# Fitting a minibinder to a Streptomyces HEAT repeat protein

A tryptophan stood out among the leucines, alanines and charged residues of a largely helical site on the target, a HEAT repeat domain-containing protein from Streptomyces. A 78-residue minibinder faced this site with two helices. All structures and binding outcomes here were computed, not measured in an assay.

Target sequence: MMSDPAAPARERFLACLALTTWGEPAGYETLIRAAGSPAATPWYEVLVNRKFAVDSTFAQLAIAVGDSADLAEEKRTAGQREAAFRALVRIADTEYFEDQLGDLMPEAMVALVLPDLAETVERGVNFLVPQAHTHPAPHAHPHAHPHPDSDSDRKPPAFDLATQLVDLAGAAALVDGPLAAKLAMTVLEAEASPRALVHAVTVLHRSKAPDVRQLGEYMMSVGDDRVRNLVTDALRSS

Starting binder: EIKVKISAASSGDVSKISLSLDDGDDSDYVFPLQPDGNNPLRFAMALVKAASDSDFKQIIKLQRAAIRNLKRFIYNRR

This is the structural model for those sequences.
Amino acid sequence: MMSDPAAPARERFLACLALTTWGEPAGYETLIRAAGSPAATPWYEVLVNRKFAVDSTFAQLAIAVGDSADLAEEKRTAGQREAAFRALVRIADTEYFEDQLGDLMPEAMVALVLPDLAETVERGVNFLVPQAHTHPAPHAHPHAHPHPDSDSDRKPPAFDLATQLVDLAGAAALVDGPLAAKLAMTVLEAEASPRALVHAVTVLHRSKAPDVRQLGEYMMSVGDDRVRNLVTDALRSS
Amino acid sequence: EIKVKISAASSGDVSKISLSLDDGDDSDYVFPLQPDGNNPLRFAMALVKAASDSDFKQIIKLQRAAIRNLKRFIYNRR
């Protein structure tokens, strides 16, 4: 059924969701393949988020992976489930997860995918920084464009990427408070929207590392009264 | 809005799961529990055919709810 290339895009997507939720290898394998080439996937944009008008199929797939924990253990597909989460984390700089991905991964899963999570956040920050004003001058080519092949073609995703990256930093805080604070700071220095600031409070709740206090001080300096109250409350909590 | 209700019917040697779509003109779907691992997929695809074709997001919600309830029902029988 799912391997039938003539099947309608809706049916192929629903089959992938069902098999993944049930902890089946075919579900995880198909999901991982889709995450490897999102725009080439036959069902890409079969579901579009109405707020941002972008594909939201990966948000649904992430929920299915999250739901499959018990059956993946029973069926001995937990390694494939881990690989599925890793694949989804790796595309979170360009694909929209509807604020779901970070919360779907418990501490043990975050620990397993943490290097990929950090790389995705750092890569995603590049979409938040305007390319026209960031020209480091490396010694290798002082007389040529450092990146002749289209820095001007890199546009931010149409969804709220800063908040999604901060949510990943919030997940990292379950495992590594200093790293989480660094990741959140890096995102917020590029884009400190009110929504991203509110979501970054999760890092303050989850870790008491000294770096978290520095993050809180930065958030107090750039945030509104709501953010300042949330930061004060989070830093007071044990 | 489409909702899934799950009920169990017992009659001697057969355990069945009844599912209904609560959208005003609901149809009941009866699925025998089977030992094969494809029961959730066969159920899910039958729901796709029965659900309204006007809102794919509602079909996804229905399928997810049905599969979650089926999992809970099976775990309670173990």

Each variant was made from, and compared with, the best binder so far, called the baseline.

## V14A+P40A+I67L

Binder P40, in helix 1, touched target W22, while I67, in helix 2, lay against target A18, T21 and W22. Loop residue V14 had no steady contact. I'd call this variant a predicted winner, and it became the baseline.

A40 and L67 kept the same partners, and the backbone of binder D36 and G37 gained hydrogen bonds to target W22 and E24. Removing proline may have let that loop settle, although no mutation was tested alone.

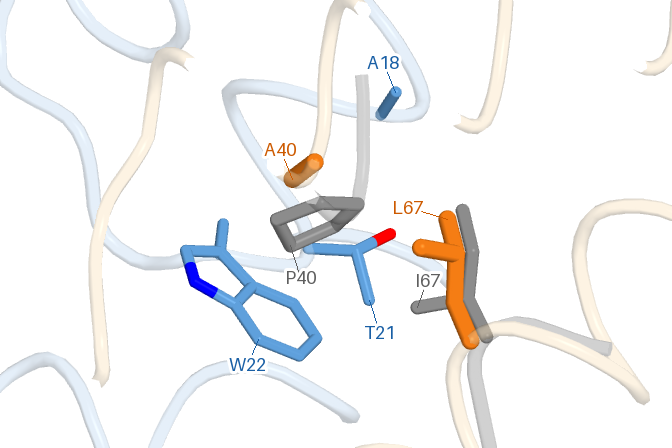
I67L+P40A beside target A18, T21 and W22, with old side chains gray, new ones orange and target residues blue. Throughout, dashed lines are the polar contacts of just the one model drawn; the description keeps to bonds found in a majority of the models.

## S52G+Q63L

Binder Q63, in helix 2, touched target L14 and hydrogen-bonded to its backbone; loop residue S52 had no steady partner. The predicted classification was affinity-enhancing, and both mutations were carried forward.

L63 traded the hydrogen bond for nonpolar contact with target L14 and L17, and binder A44 also reached L14. Leucine plausibly suited this hydrophobic patch, though glycine may have contributed.

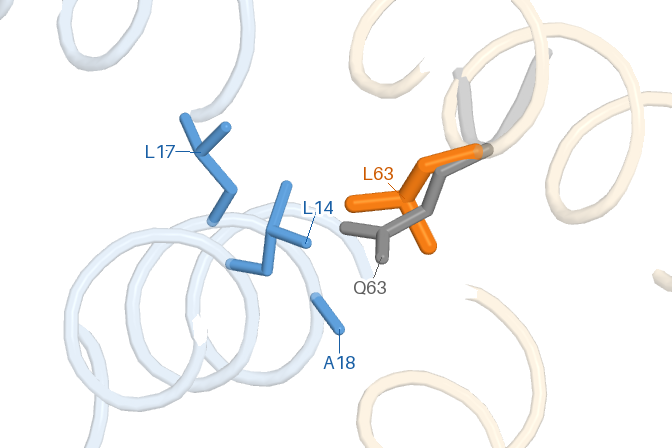
Q63L beside target L14, L17 and A18.

## L63Y+R64E

Binder L63 touched target L14 and L17. Its neighbor R64 hydrogen-bonded to target Q60, touched I63 and formed a salt bridge with D67. This pair greatly worsened predicted binding and was dropped.

Y63 hydrogen-bonded to the target L14 backbone, but E64 only grazed the target. Placing a negative charge near target D67 probably hurt, and tyrosine may have been too bulky.

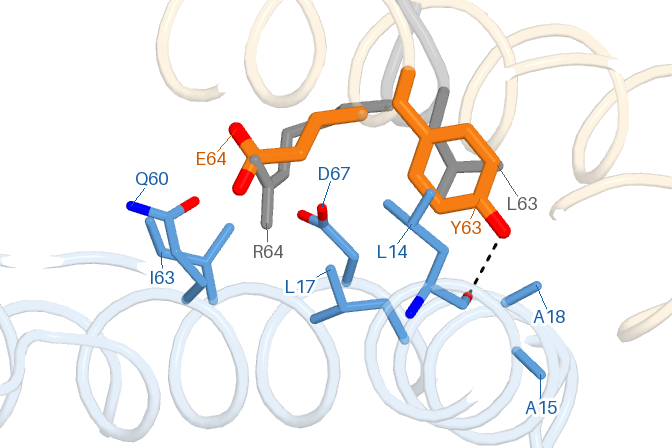
L63Y+R64E among target L14, L17, Q60, I63 and D67.

## F56Y+I60Q+I74T

Along binder helix 2, F56 met target R10, F13, L14, V46 and L47; I60 met target L17, L47 and Q60; and I74 met target W22. I'd call this a heavy loser in predicted binding, so the baseline stood.

No reliable pose emerged to explain the loss, although every mutation added polarity at a largely nonpolar contact.

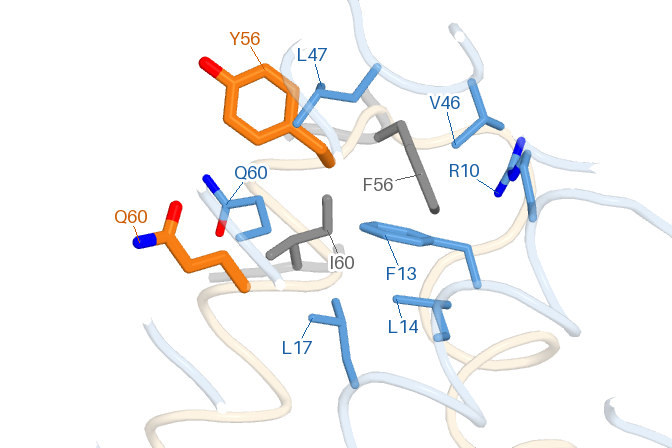
F56Y+I60Q laid onto the earlier pose, near target F13, L14, L17, L47 and Q60.

## L41K+V48T

In binder helix 1, L41 touched target A15 and V48 touched target E11. The computed classification was affinity-reducing, and neither mutation was kept.

T48 retained its partner, but K41 merely brushed target A15 and L19. Lysine's charge may have suited those nonpolar residues poorly.

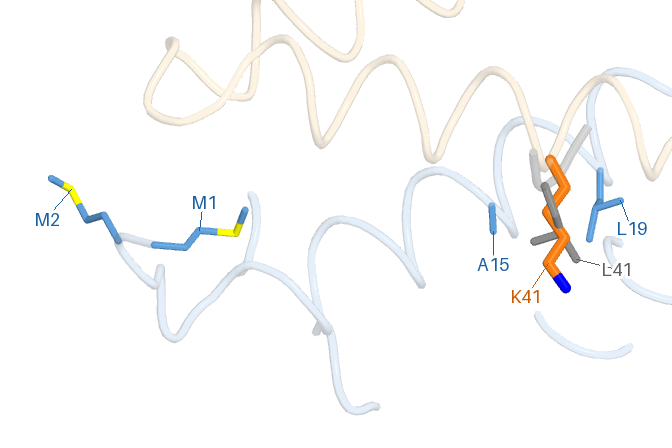
L41K near target M1, M2, A15 and L19.

## G52V+L70F+K71L

In binder helix 2, L70 and K71 touched target W22. K71 also met target L71, hydrogen-bonded to the D67 backbone and paired with D70; binder G52 had no steady contact. Together the mutations worsened predicted binding and were discarded.

F70 still touched W22, but the new leucine met only target L71. Losing lysine's polar interactions was one plausible cost.

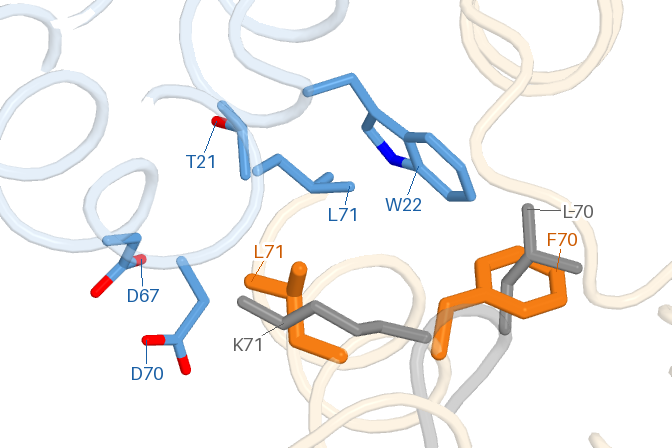
L70F+K71L beside target W22, D67, D70 and L71.

## L41N+L63A+R64N

Binder L41 touched target A15, L63 covered target L14 and L17, and R64 engaged target Q60, I63 and D67. I'd count this a predicted loser, leaving the baseline unchanged.

N41 and A63 scarcely reached the target, and N64 kept a hydrogen bond to Q60 without the salt bridge. Binder L70, K71 and I74 lost target W22, suggesting that shorter side chains had loosened helix 2.

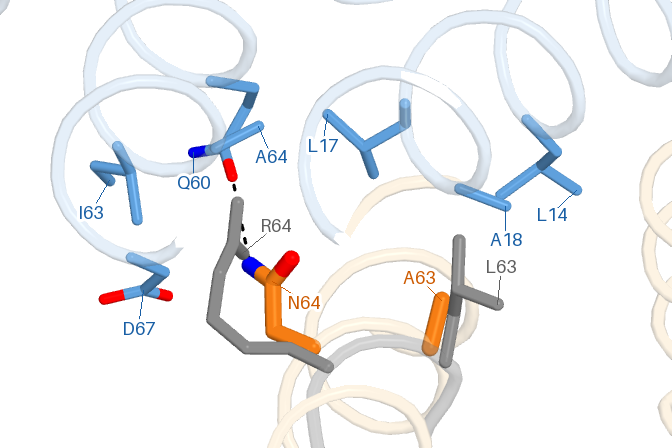
L63A+R64N among target L14, L17, Q60, I63 and D67.

## D36G+F56L+L70V

Binder F56 sat among target R10, F13, L14, V46 and L47, L70 touched target W22, and loop residue D36 had no steady contact. The variant was classed as reducing predicted affinity and was set aside.

L56 lost target R10, V70 added target L71, and the G36 backbone hydrogen-bonded to target E24. Binder P35, A40 and A44 lost their previous partners. These mixed changes singled out no cause.

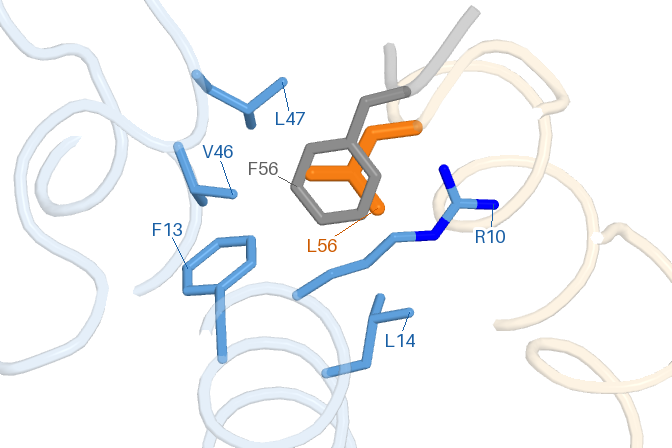
F56L among target R10, F13, L14, V46 and L47.

## A40R+L41M+F56L

Binder A40 and L41 touched target L19 and A15, respectively, while F56 occupied the patch around target F13. This combination sharply worsened predicted binding and was not retained.

The variant could not be placed with confidence. Arginine may have been too large at position 40, but no contacts were available to support that inference.

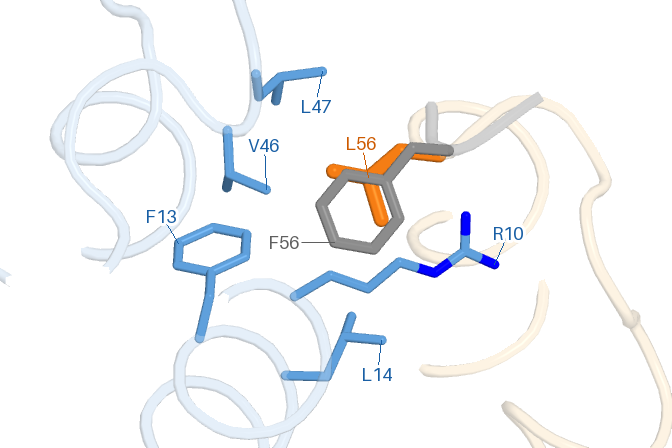
F56L with target R10, F13, L14, V46 and L47.

## I60H+L63F

Binder I60 touched target L17, L47 and Q60, and L63 touched target L14 and L17. I'd call the pair a predicted loser by a wide margin; the baseline stayed.

Neither new residue reached target L17. H60 hydrogen-bonded to target Q60, while binder R64 lost its own bond there. Rings perhaps fitted this surface less well than branched aliphatic chains.

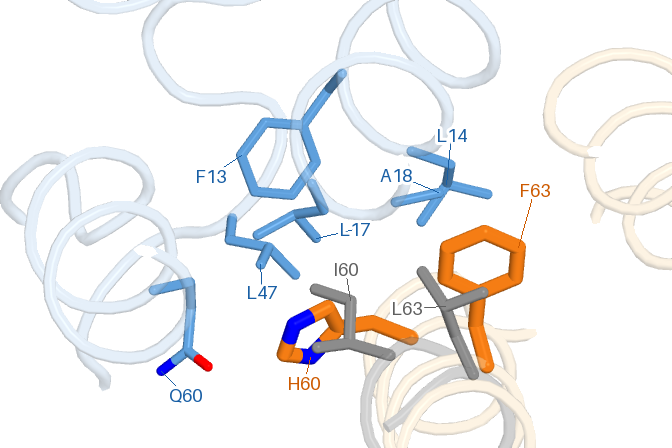
I60H+L63F near target L14, L17, A18, L47 and Q60.

## P35R+A44S

Binder loop residue P35 rested on target W22, and A44, in helix 1, on target L14. The predicted classification was strongly affinity-reducing, and the pair was rejected.

Neither replacement held a steady contact, and the binder shifted. The small nonpolar residues may have helped to seat it.

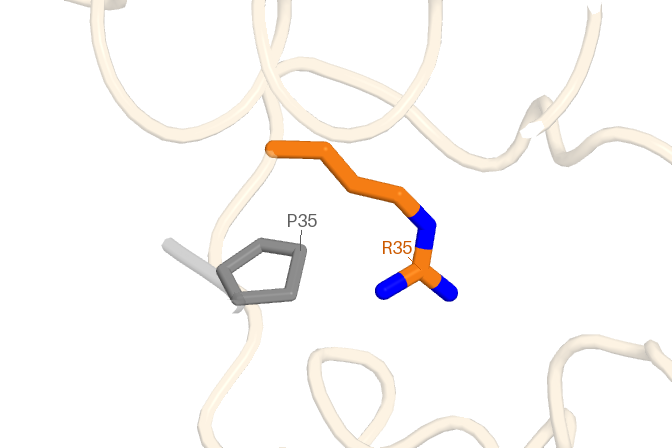
P35R with the old binder laid onto the new pose and no target residue near enough to draw.

## L47I+K57M

Binder K57, in helix 2, touched target L47; the binder's own L47, in helix 1, had no steady target contact. These mutations improved predicted binding and entered the baseline.

M57 reached target L47 and Q60, while I47 remained out of steady contact. The backbone of binder P32 and L33 gained hydrogen bonds to target W22 and K75. Uncharged methionine plausibly suited the neighboring leucine, though an indirect effect of L47I remained possible.

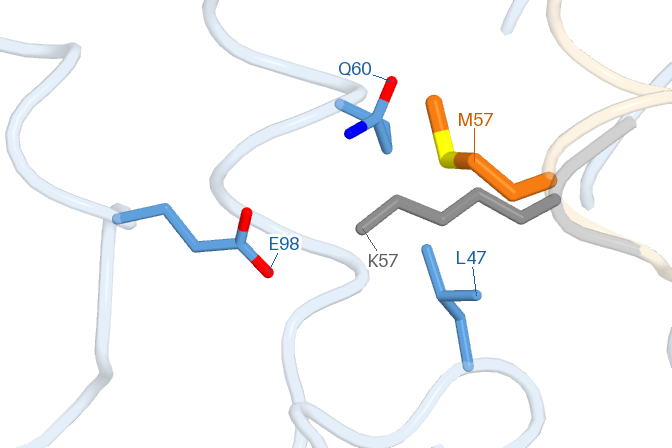
K57M beside target L47, Q60 and E98.

## K3R+F56L

Binder K3, in strand 1, had no steady contact, and F56 still met target R10, F13, L14, V46 and L47. I'd call this variant about neutral for predicted binding, and it was not adopted.

L56 kept those partners except F13, and R3 gained none. Leucine thus seemed tolerable, suggesting that the earlier losses involving F56L owed more to the accompanying mutations.

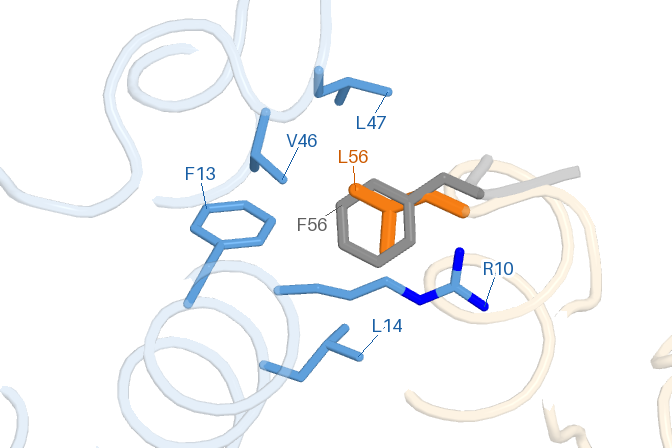
F56L beside target R10, F13, L14, V46 and L47.

## R42S+A44L

In binder helix 1, A44 touched target E11 and L14, while R42 had no steady partner. The modelled classification was affinity-reducing, so the baseline held.

L44 met target L14 and A15, but binder F31, P32 and L33 lost target W22. The larger side chain may have altered how the binder sat.

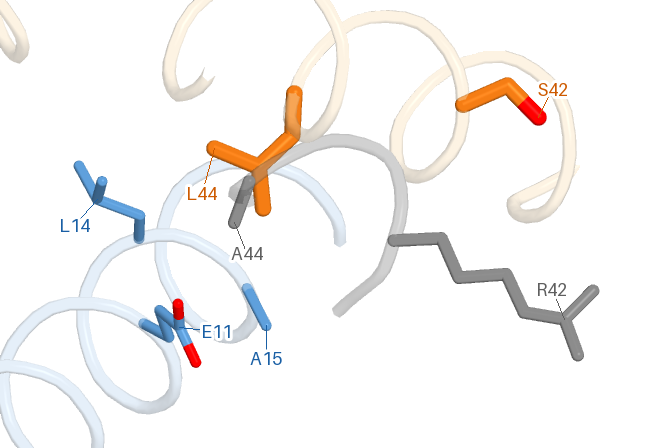
R42S+A44L near target E11, L14 and A15.

## L41Y+F43R

Binder L41 touched target E11, and F43, also in helix 1, touched target A18. This pair made predicted binding far worse and was dropped.

Neither new residue kept a steady contact, the pose moved, and backbone hydrogen bonds to target W22 and K75 disappeared. Added bulk and charge probably disturbed the fit of helix 1.

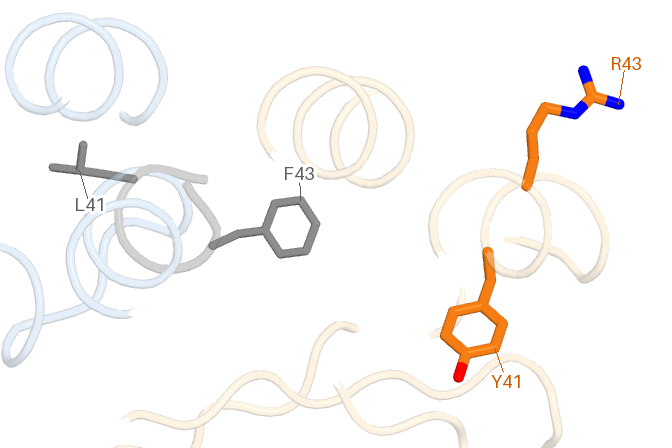
L41Y+F43R with the old binder laid onto the new pose and no target residue near enough to draw.

## S15R+A40S

Binder A40 touched target A15 and L19; loop residue S15 had no steady contact. I'd call this a predicted loser, and it was not kept.

S40 retained both partners and R15 found none, yet binder F31, P32 and L33 lost target W22. Contacts at the mutated positions did not explain the result.

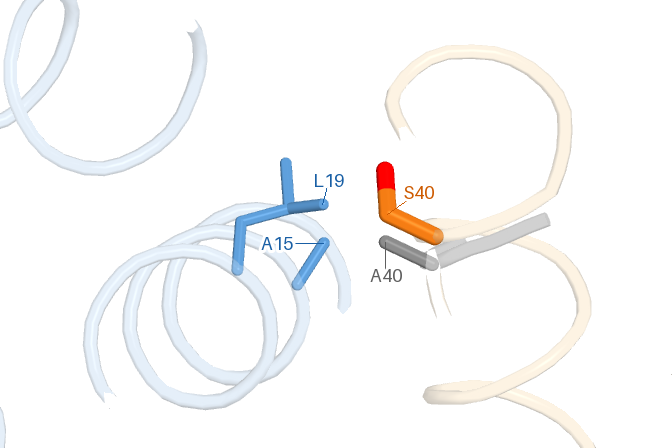
A40S beside target A15 and L19.

## What the predictions favored

The best design carried V14A+P40A+L47I+S52G+K57M+Q63L+I67L. It had a confidently modelled interface and was predicted to bind far better than the start.

Final binder: EIKVKISAASSGDASKISLSLDDGDDSDYVFPLQPDGNNALRFAMAIVKAAGDSDFMQIIKLLRAALRNLKRFIYNRR

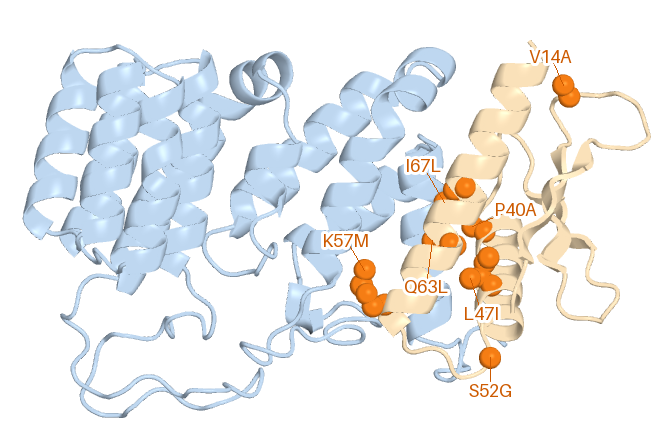
The final complex, with the target pale blue, the binder pale orange and side chains that differ from the start as orange spheres.

The predictions favored a largely hydrophobic face on binder helix 2: phenylalanine or leucine at 56, methionine at 57, and branched aliphatic residues at 60 and 63 over target L17. Binder L67, L70, K71 and I74 gathered around target W22, which also met binder F31, P35 and the loop backbone between them. Long, positive side chains were preferred at binder 64 and 71, near target Q60, D67 and D70.

On helix 1, the favored pattern was alanine at 40 and 44, with larger nonpolar residues at 41 and 43. Because mutations came in groups, each preference remained an inference. Taken together, the predictions argued against adding charge or bulk to that face of helix 1, placing rings at 60 and 63, shortening or reversing the charge of R64, and disturbing the binder's contacts around target W22.